Designing a minibinder against a DUF488 domain-containing protein

The target is a DUF488 domain-containing protein from Bacteroidota, and the sequence here may be just one domain of it. The site spans a loop, a strand and a helix, mixing tryptophan and leucine side chains with plenty of positive charge.

Target sequence: MTEFKTKIKLKRVYDISDRENRFKVLVDRLWPRGLTKEKLKIDLWEKKLAPSNELRKWYHDNLEKWDDFREKYIMELKLNQASLREFIGKIDKEEEVLFLYGSKNEKANHAVILKEFLELNFKV

Starting binder, 64 residues: MTIREIFEEFIDLIEQAIDYIEMYENGDADFNEEDVEDFIDYIMFRFDSLVEKLRKKLEEEENQ

A model of the two together, with the target as the first chain:
Amino acid sequence: MTEFKTKIKLKRVYDISDRENRFKVLVDRLWPRGLTKEKLKIDLWEKKLAPSNELRKWYHDNLEKWDDFREKYIMELKLNQASLREFIGKIDKEEEVLFLYGSKNEKANHAVILKEFLELNFKV
Amino acid sequence: MTIREIFEEFIDLIEQAIDYIEMYENGDADFNEEDVEDFIDYIMFRFDSLVEKLRKKLEEEENQ
Repeated sequence: MTEFKTKIKLKRVYDISDRENRFKVLVDRLWPRGLTKEKLKIDLWEKKLAPSNELRKWYHDNLEKWDDFREKYIMELKLNQASLREFIGKIDKEEEVLFLYGSKNEKANHAVILKEFLELNFKV
Repeated sequence: MTIREIFEEFIDLIEQAIDYIEMYENGDADFNEEDVEDFIDYIMFRFDSLVEKLRKKLEEEENQ
């Protein structure tokens, strides 16, 4: 298969400057509170790869179980190969893309998992 | 979690819902009908969770 070479960076959606010119992908299921499309100017909203509503609700009541959330979300991604390939087809022509997420936890959020998953499974 | 903190979360949840619906009505985001339904489902889940926390907290105070 074709080698996926796109560089993936992460940034909290509320930290974007007006001068940001990178290809921007929102990877949250819900649109960020208080940001209009004219202000945010994302290039792609990839909802299909965000954690399911069921997993989000489970994690809301199980915040101490990050490792279990990570494992459950990775399983959701493994089962969603069609959406993964479609998404890669949308971004593989870009040299670099910026994944946007809403969570205040920069180190433990689903965007970190998604980035790692793509790097491990599609850049081989 | 204190009773005051629970009610502060109720207020924020209501404000979040108002903000989201206003954005939908104004066309301020790339929402479709499915996105609104997902949001409503999430808000109702959060609301139910807060109601349960409040009921549990009041029950604890009655047993003292």

All structures and binding effects here are predictions and could be mistaken.

The binder has two helices joined by a loop. Its first helix and loop lie along the target's Trp31 to Lys37, while its second helix reaches the target's Leu30, Trp45, Lys47, Asn53, Lys57 and His60. Each mutant is built on the best design so far, and its mutations are dropped unless I say they are kept.

The binder bearing Q16I and D38Q is predicted to underperform the starting design. Binder position 16 still rests against the target's Arg33, and position 38 still hydrogen bonds to the target's Asn53. Binder Tyr20 even gains contact with target Trp31, so the contacts don't explain the drop. Losing a negative charge beside a basic surface might matter, but the two mutations can't be separated.

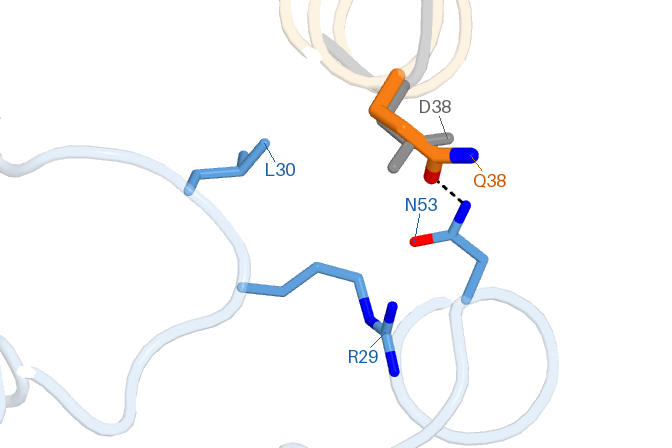
D38Q near target Arg29, Leu30 and Asn53, with the old side chain gray, the new one orange and the target's residues blue. Only one of the repeated predictions is pictured each time, with dashes for its possible hydrogen bonds; the description keeps to bonds found in a majority of the models.

As far as predicted binding goes, D28E is neutral. This binder loop residue still touches target Thr36 and keeps its backbone-to-backbone hydrogen bond with target Lys37. It no longer sits close to the like charge of target Glu38, but that brings no evident benefit.

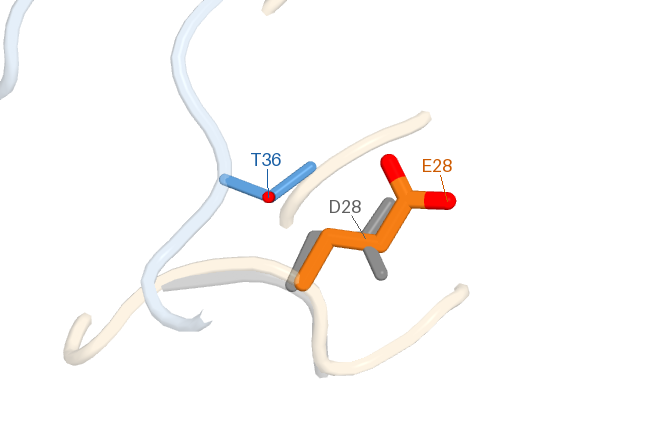
D28E beside target Thr36.

What D19E and M23F do together is boost predicted binding, and both are kept. In the binder's first helix, Asp19 forms a salt bridge with target Arg33, whereas the longer Glu19 hydrogen bonds to the backbone of target Gly34. Binder Met23 touches only target Trp31, while Phe23 also covers Gly34, Leu35 and Thr36. A flat, rigid ring plausibly suits this loop, where glycine leaves the backbone exposed, though either mutation could be responsible.

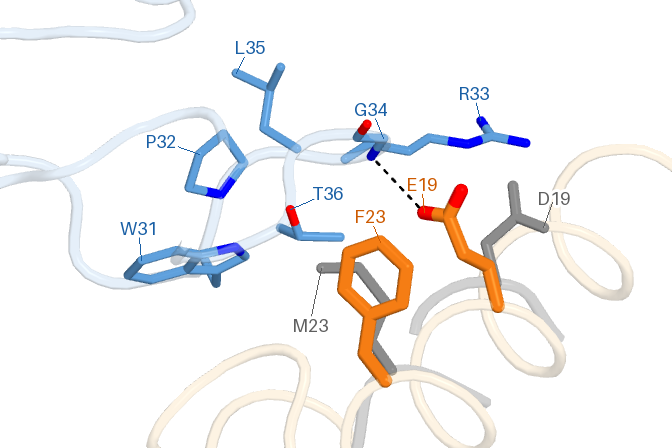
M23F and D19E along the target loop from Trp31 to Thr36.

The binder bearing Q16H and D30P is predicted to outperform the best design so far, so both carry forward. Binder His16 lies against target Arg33, as the glutamine did. In the binder's loop, Asp30 has a salt bridge with target Lys37, which Pro30 trades for packing against Trp31, Lys37 and Trp45. Binder Gly27 also regains a backbone hydrogen bond to that lysine. Proline sits well against aromatic rings and may stiffen the loop, but its share of the gain isn't isolated.

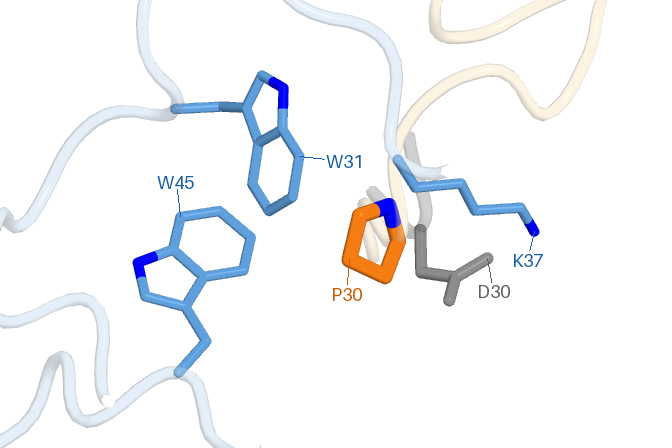
D30P among target Trp31, Lys37 and Trp45.

For modelled binding, the combination of E15L and F23W is detrimental. Binder position 15 only grazes target Arg33 either way, and Trp23 reaches the same target residues as Phe23. The larger ring may fit less comfortably, or the lost negative charge may matter; the contacts don't settle it.

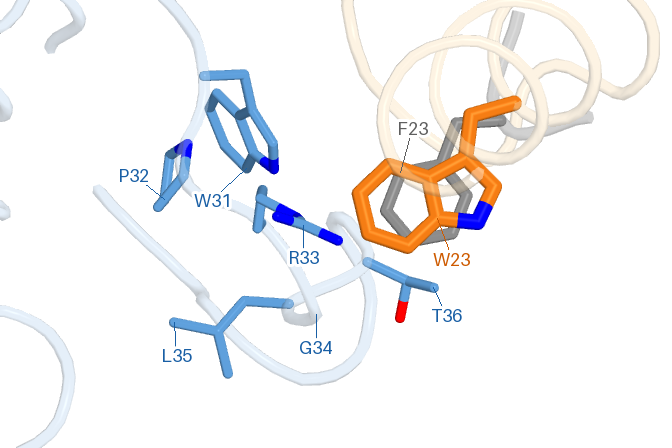
F23W against the target loop from Trp31 to Thr36.

What E15D does, basically, is leave predicted binding as it was. The shorter acid keeps the charge and still just brushes target Arg33. Binder Phe23 loses touch with target Trp31, apparently at little cost.

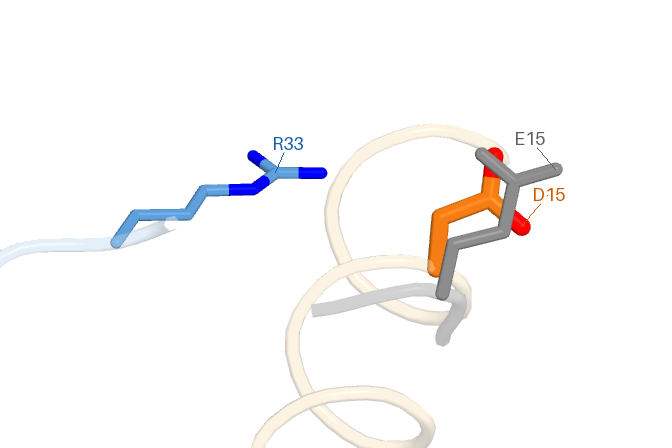
E15D near target Arg33.

The binder bearing G27Q is computed to underperform the best design so far. Gly27, in the binder's loop, makes a backbone hydrogen bond to target Lys37, while Gln27 has no lasting contact with the target. Farther off, binder Asp12 and Glu19 lose their backbone-mediated hydrogen bonds with target Arg33 and Gly34, although Glu19 gains a salt bridge to Arg33. Glycine can adopt backbone angles that other residues resist, so I suspect this turn depends on it.

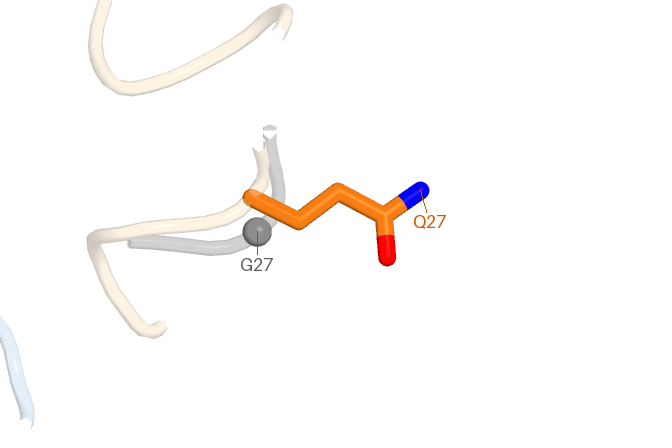
G27Q, with no target residue close enough to be drawn.

As far as expected binding goes, F45W is neutral. Either ring in the binder's second helix lies against target Lys57 and His60, and the extra bulk finds no new partner.

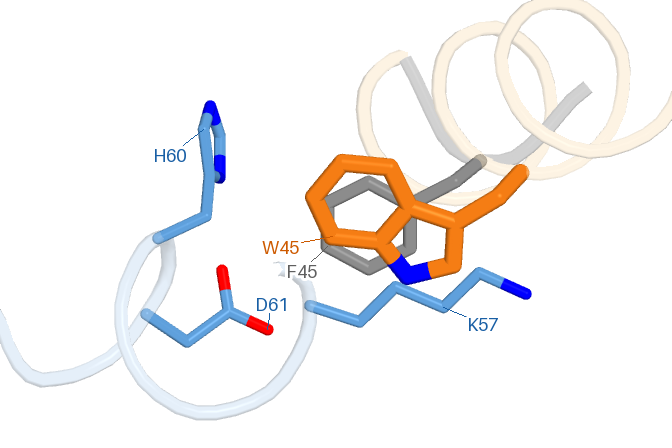
F45W beside target Lys57, His60 and Asp61.

What G27L and D28I do is reduce predicted binding. Binder Leu27 loses the hydrogen bond to target Lys37 and hardly reaches it, while Ile28 retains the aspartate's contacts with Thr36 and Lys37. Binder Phe23 slips off target Trp31 and Thr36, and binder Asp38 loses a salt bridge with target Arg29. Given G27Q, removing the glycine is the likelier cause, though isoleucine may contribute.

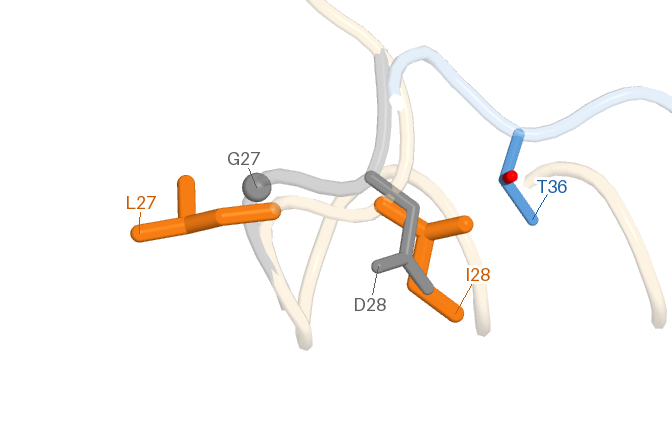
D28I and G27L near target Thr36.

The binder bearing D41E is predicted to perform like the best design so far. This second-helix acid keeps its salt bridge with target Lys57, now packs against it too, and adds a hydrogen bond to target Asn53. Exposed polar contacts compete with water, which may be why the additions earn nothing.

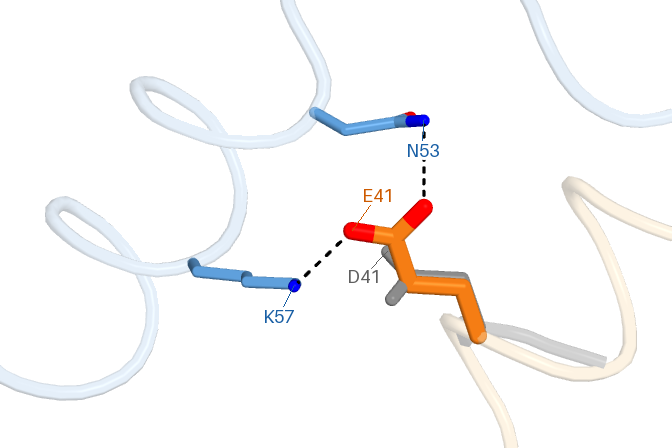
D41E with target Asn53 and Lys57.

For predicted binding, F23A combined with D41E is detrimental. Binder Glu41 again engages target Asn53 and Lys57, but Ala23 gives up all of the ring's packing on the target loop. The hydrogen bonds from binder Asp12 and Glu19 to that loop go as well. Since D41E alone is neutral, the loss points to F23A, and suggests that the ring helps seat the first helix.

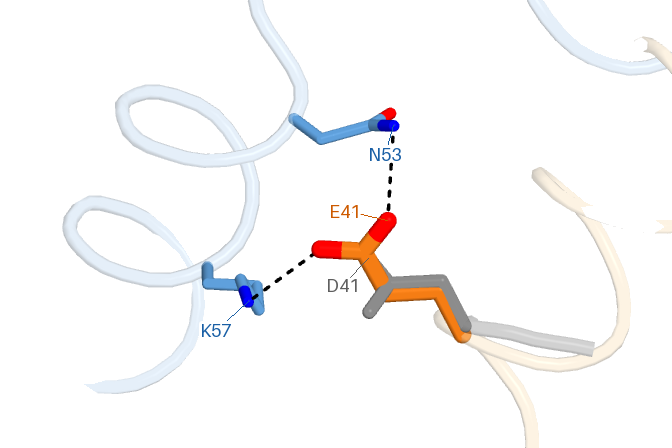
D41E with target Asn53 and Lys57, in the mutant that also carries F23A.

What A29V does, in the prediction, is leave binding unchanged. Both small nonpolar side chains in the binder's loop touch target Trp31. Binder Phe23 loses contact with that tryptophan, so the larger valine may simply redistribute the packing.

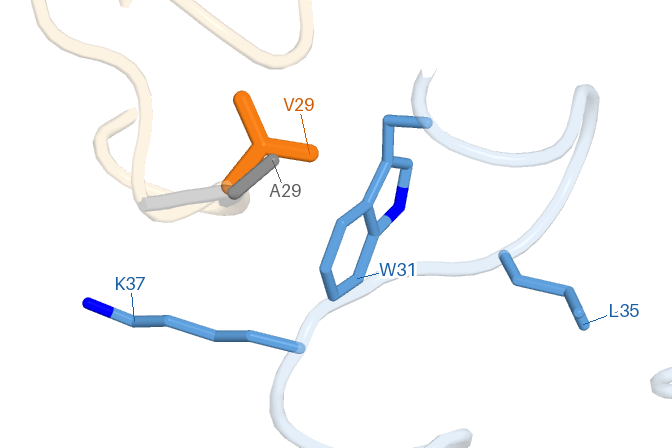
A29V near target Trp31, Leu35 and Lys37.

The binder bearing F31L is predicted to outperform the best design so far, and the mutation is kept. Phe31, in the binder's loop, touches target Trp31 and Trp45, whereas Leu31 touches only Trp45. Meanwhile binder Tyr20 comes to lie against target Trp31 and hydrogen bonds to its backbone. The smaller side chain may let its neighbours settle better. Tyr20 can't be the whole story, though, because it makes the same contacts in the weaker Q16I and D38Q mutant.

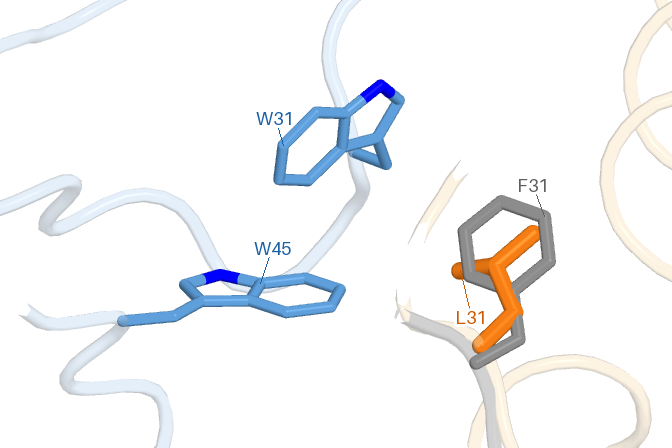
F31L beside target Trp31 and Trp45.

As far as predicted binding goes, F45W is neutral on this updated background too. The binder's tryptophan meets target Lys57 and His60, just as the phenylalanine does.

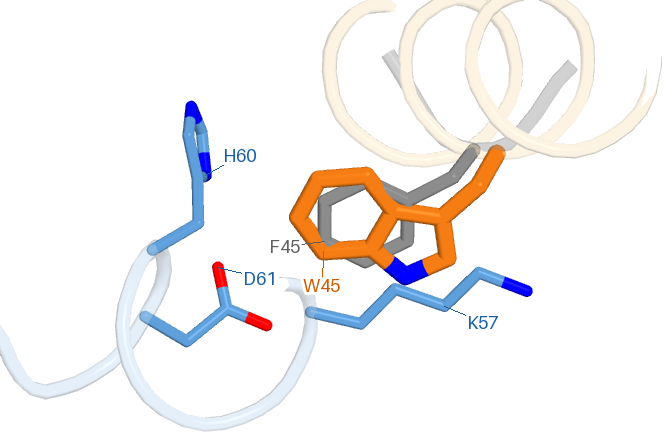
F45W near target Lys57, His60 and Asp61, in the design carrying F31L.

What D28L and F45W do together is leave modelled binding where it was. Binder Leu28 keeps the contact with target Thr36 and the backbone bond with Lys37, and the new ring again rests on target Lys57 and His60. Binder Phe23 parts from target Trp31 without an apparent penalty.

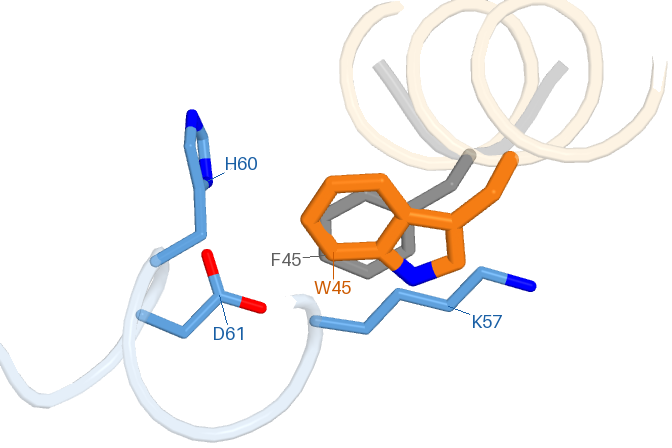
F45W near target Lys57, His60 and Asp61, in the mutant that also carries D28L.

The binder bearing D28L alone is expected to match the best design so far. Its contacts with target Thr36 and Lys37 are unchanged. With aspartate, glutamate and leucine all tolerated, binder position 28 probably contributes mainly through its backbone.

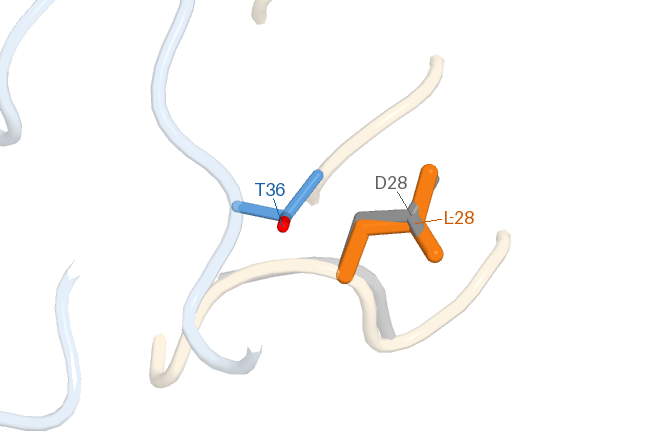
D28L beside target Thr36.

For computed binding, I11V with E60K is neutral. These positions, in the binder's first and second helices respectively, make no consistent target contact before or after, which probably explains why even a charge reversal passes unnoticed.

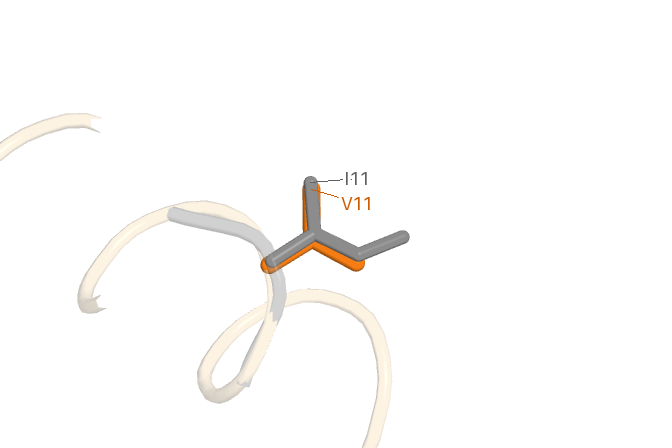
I11V, with no target residue near enough to be drawn.

What D35A and F45W do, basically, is leave predicted binding as it was. In the binder's second helix, Ala35 still touches target Trp45 but lacks the aspartate's salt bridge to target Lys47, which binder Glu34 now packs against. The ring at binder position 45 keeps its usual partners. Binder Leu31 replaces Tyr20 against target Trp31, so both the salt bridge and the tyrosine's contacts look dispensable here.

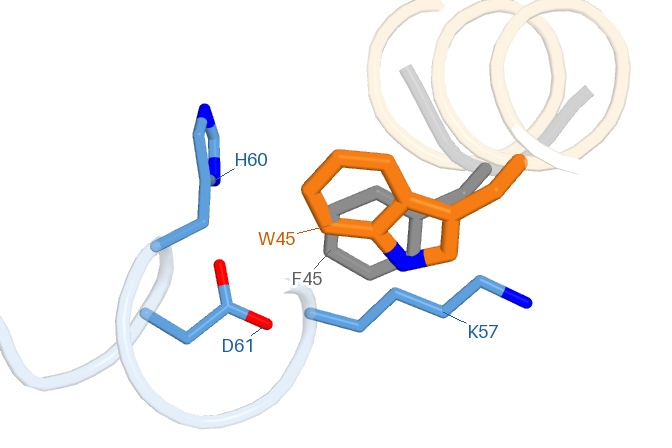
F45W near target Lys57, His60 and Asp61, in the mutant that also carries D35A.

The binder bearing F39V is predicted to underperform the best design so far. Binder Val39 still touches target Leu30, as Phe39 does, but nearby binder Tyr42 loses its contact with that leucine. Valine is smaller and less comfortable in a helix, so it may loosen this hydrophobic patch.

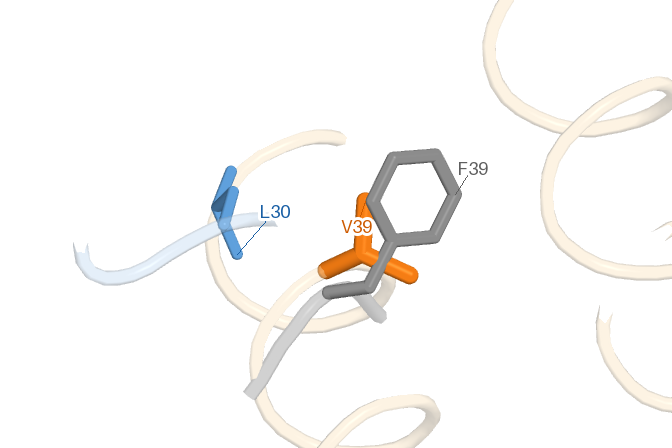
F39V against target Leu30.

The best design overall carries Q16H, D19E, M23F, D30P and F31L. It is predicted to bind far better than the starting design, with a confidently modelled interface.

Final binder: MTIREIFEEFIDLIEHAIEYIEFYENGDAPLNEEDVEDFIDYIMFRFDSLVEKLRKKLEEEENQ

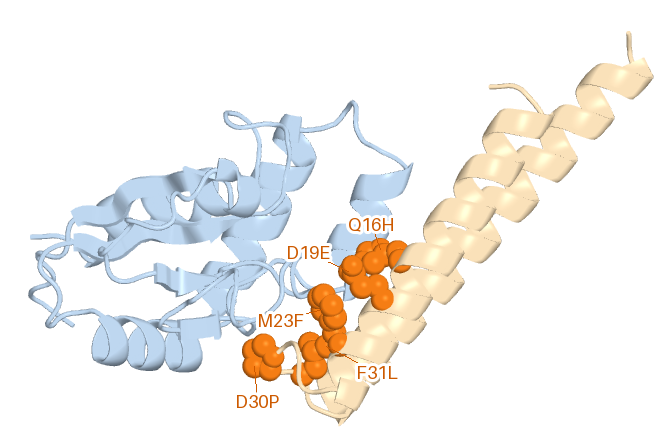
The whole final complex, with the target pale blue, the binder pale orange and the side chains that differ from the start as orange spheres.

The predictions favor well-sized nonpolar side chains on the binder: phenylalanine at 23 over the target's Trp31 to Thr36, phenylalanine at 39 beside Tyr42 on target Leu30, and leucine at 31 against target Trp45. They also favor glycine at binder position 27, in a loop whose backbone bonds to target Lys37. Pro30 by the target's tryptophans, His16 on Arg33 and Glu19 at Gly34 belong to the preferred design, though each arrives with another mutation.

Binder acids at 12 and 41 complement target Arg33 and Lys57, and either aromatic tried at 45 serves against Lys57 and His60. Binder positions 28, 29 and 35 allow some freedom. The predictions argue against replacing Gly27 or shrinking Phe23 or Phe39, and less clearly against enlarging Phe23 or removing the acids at 15 and 38.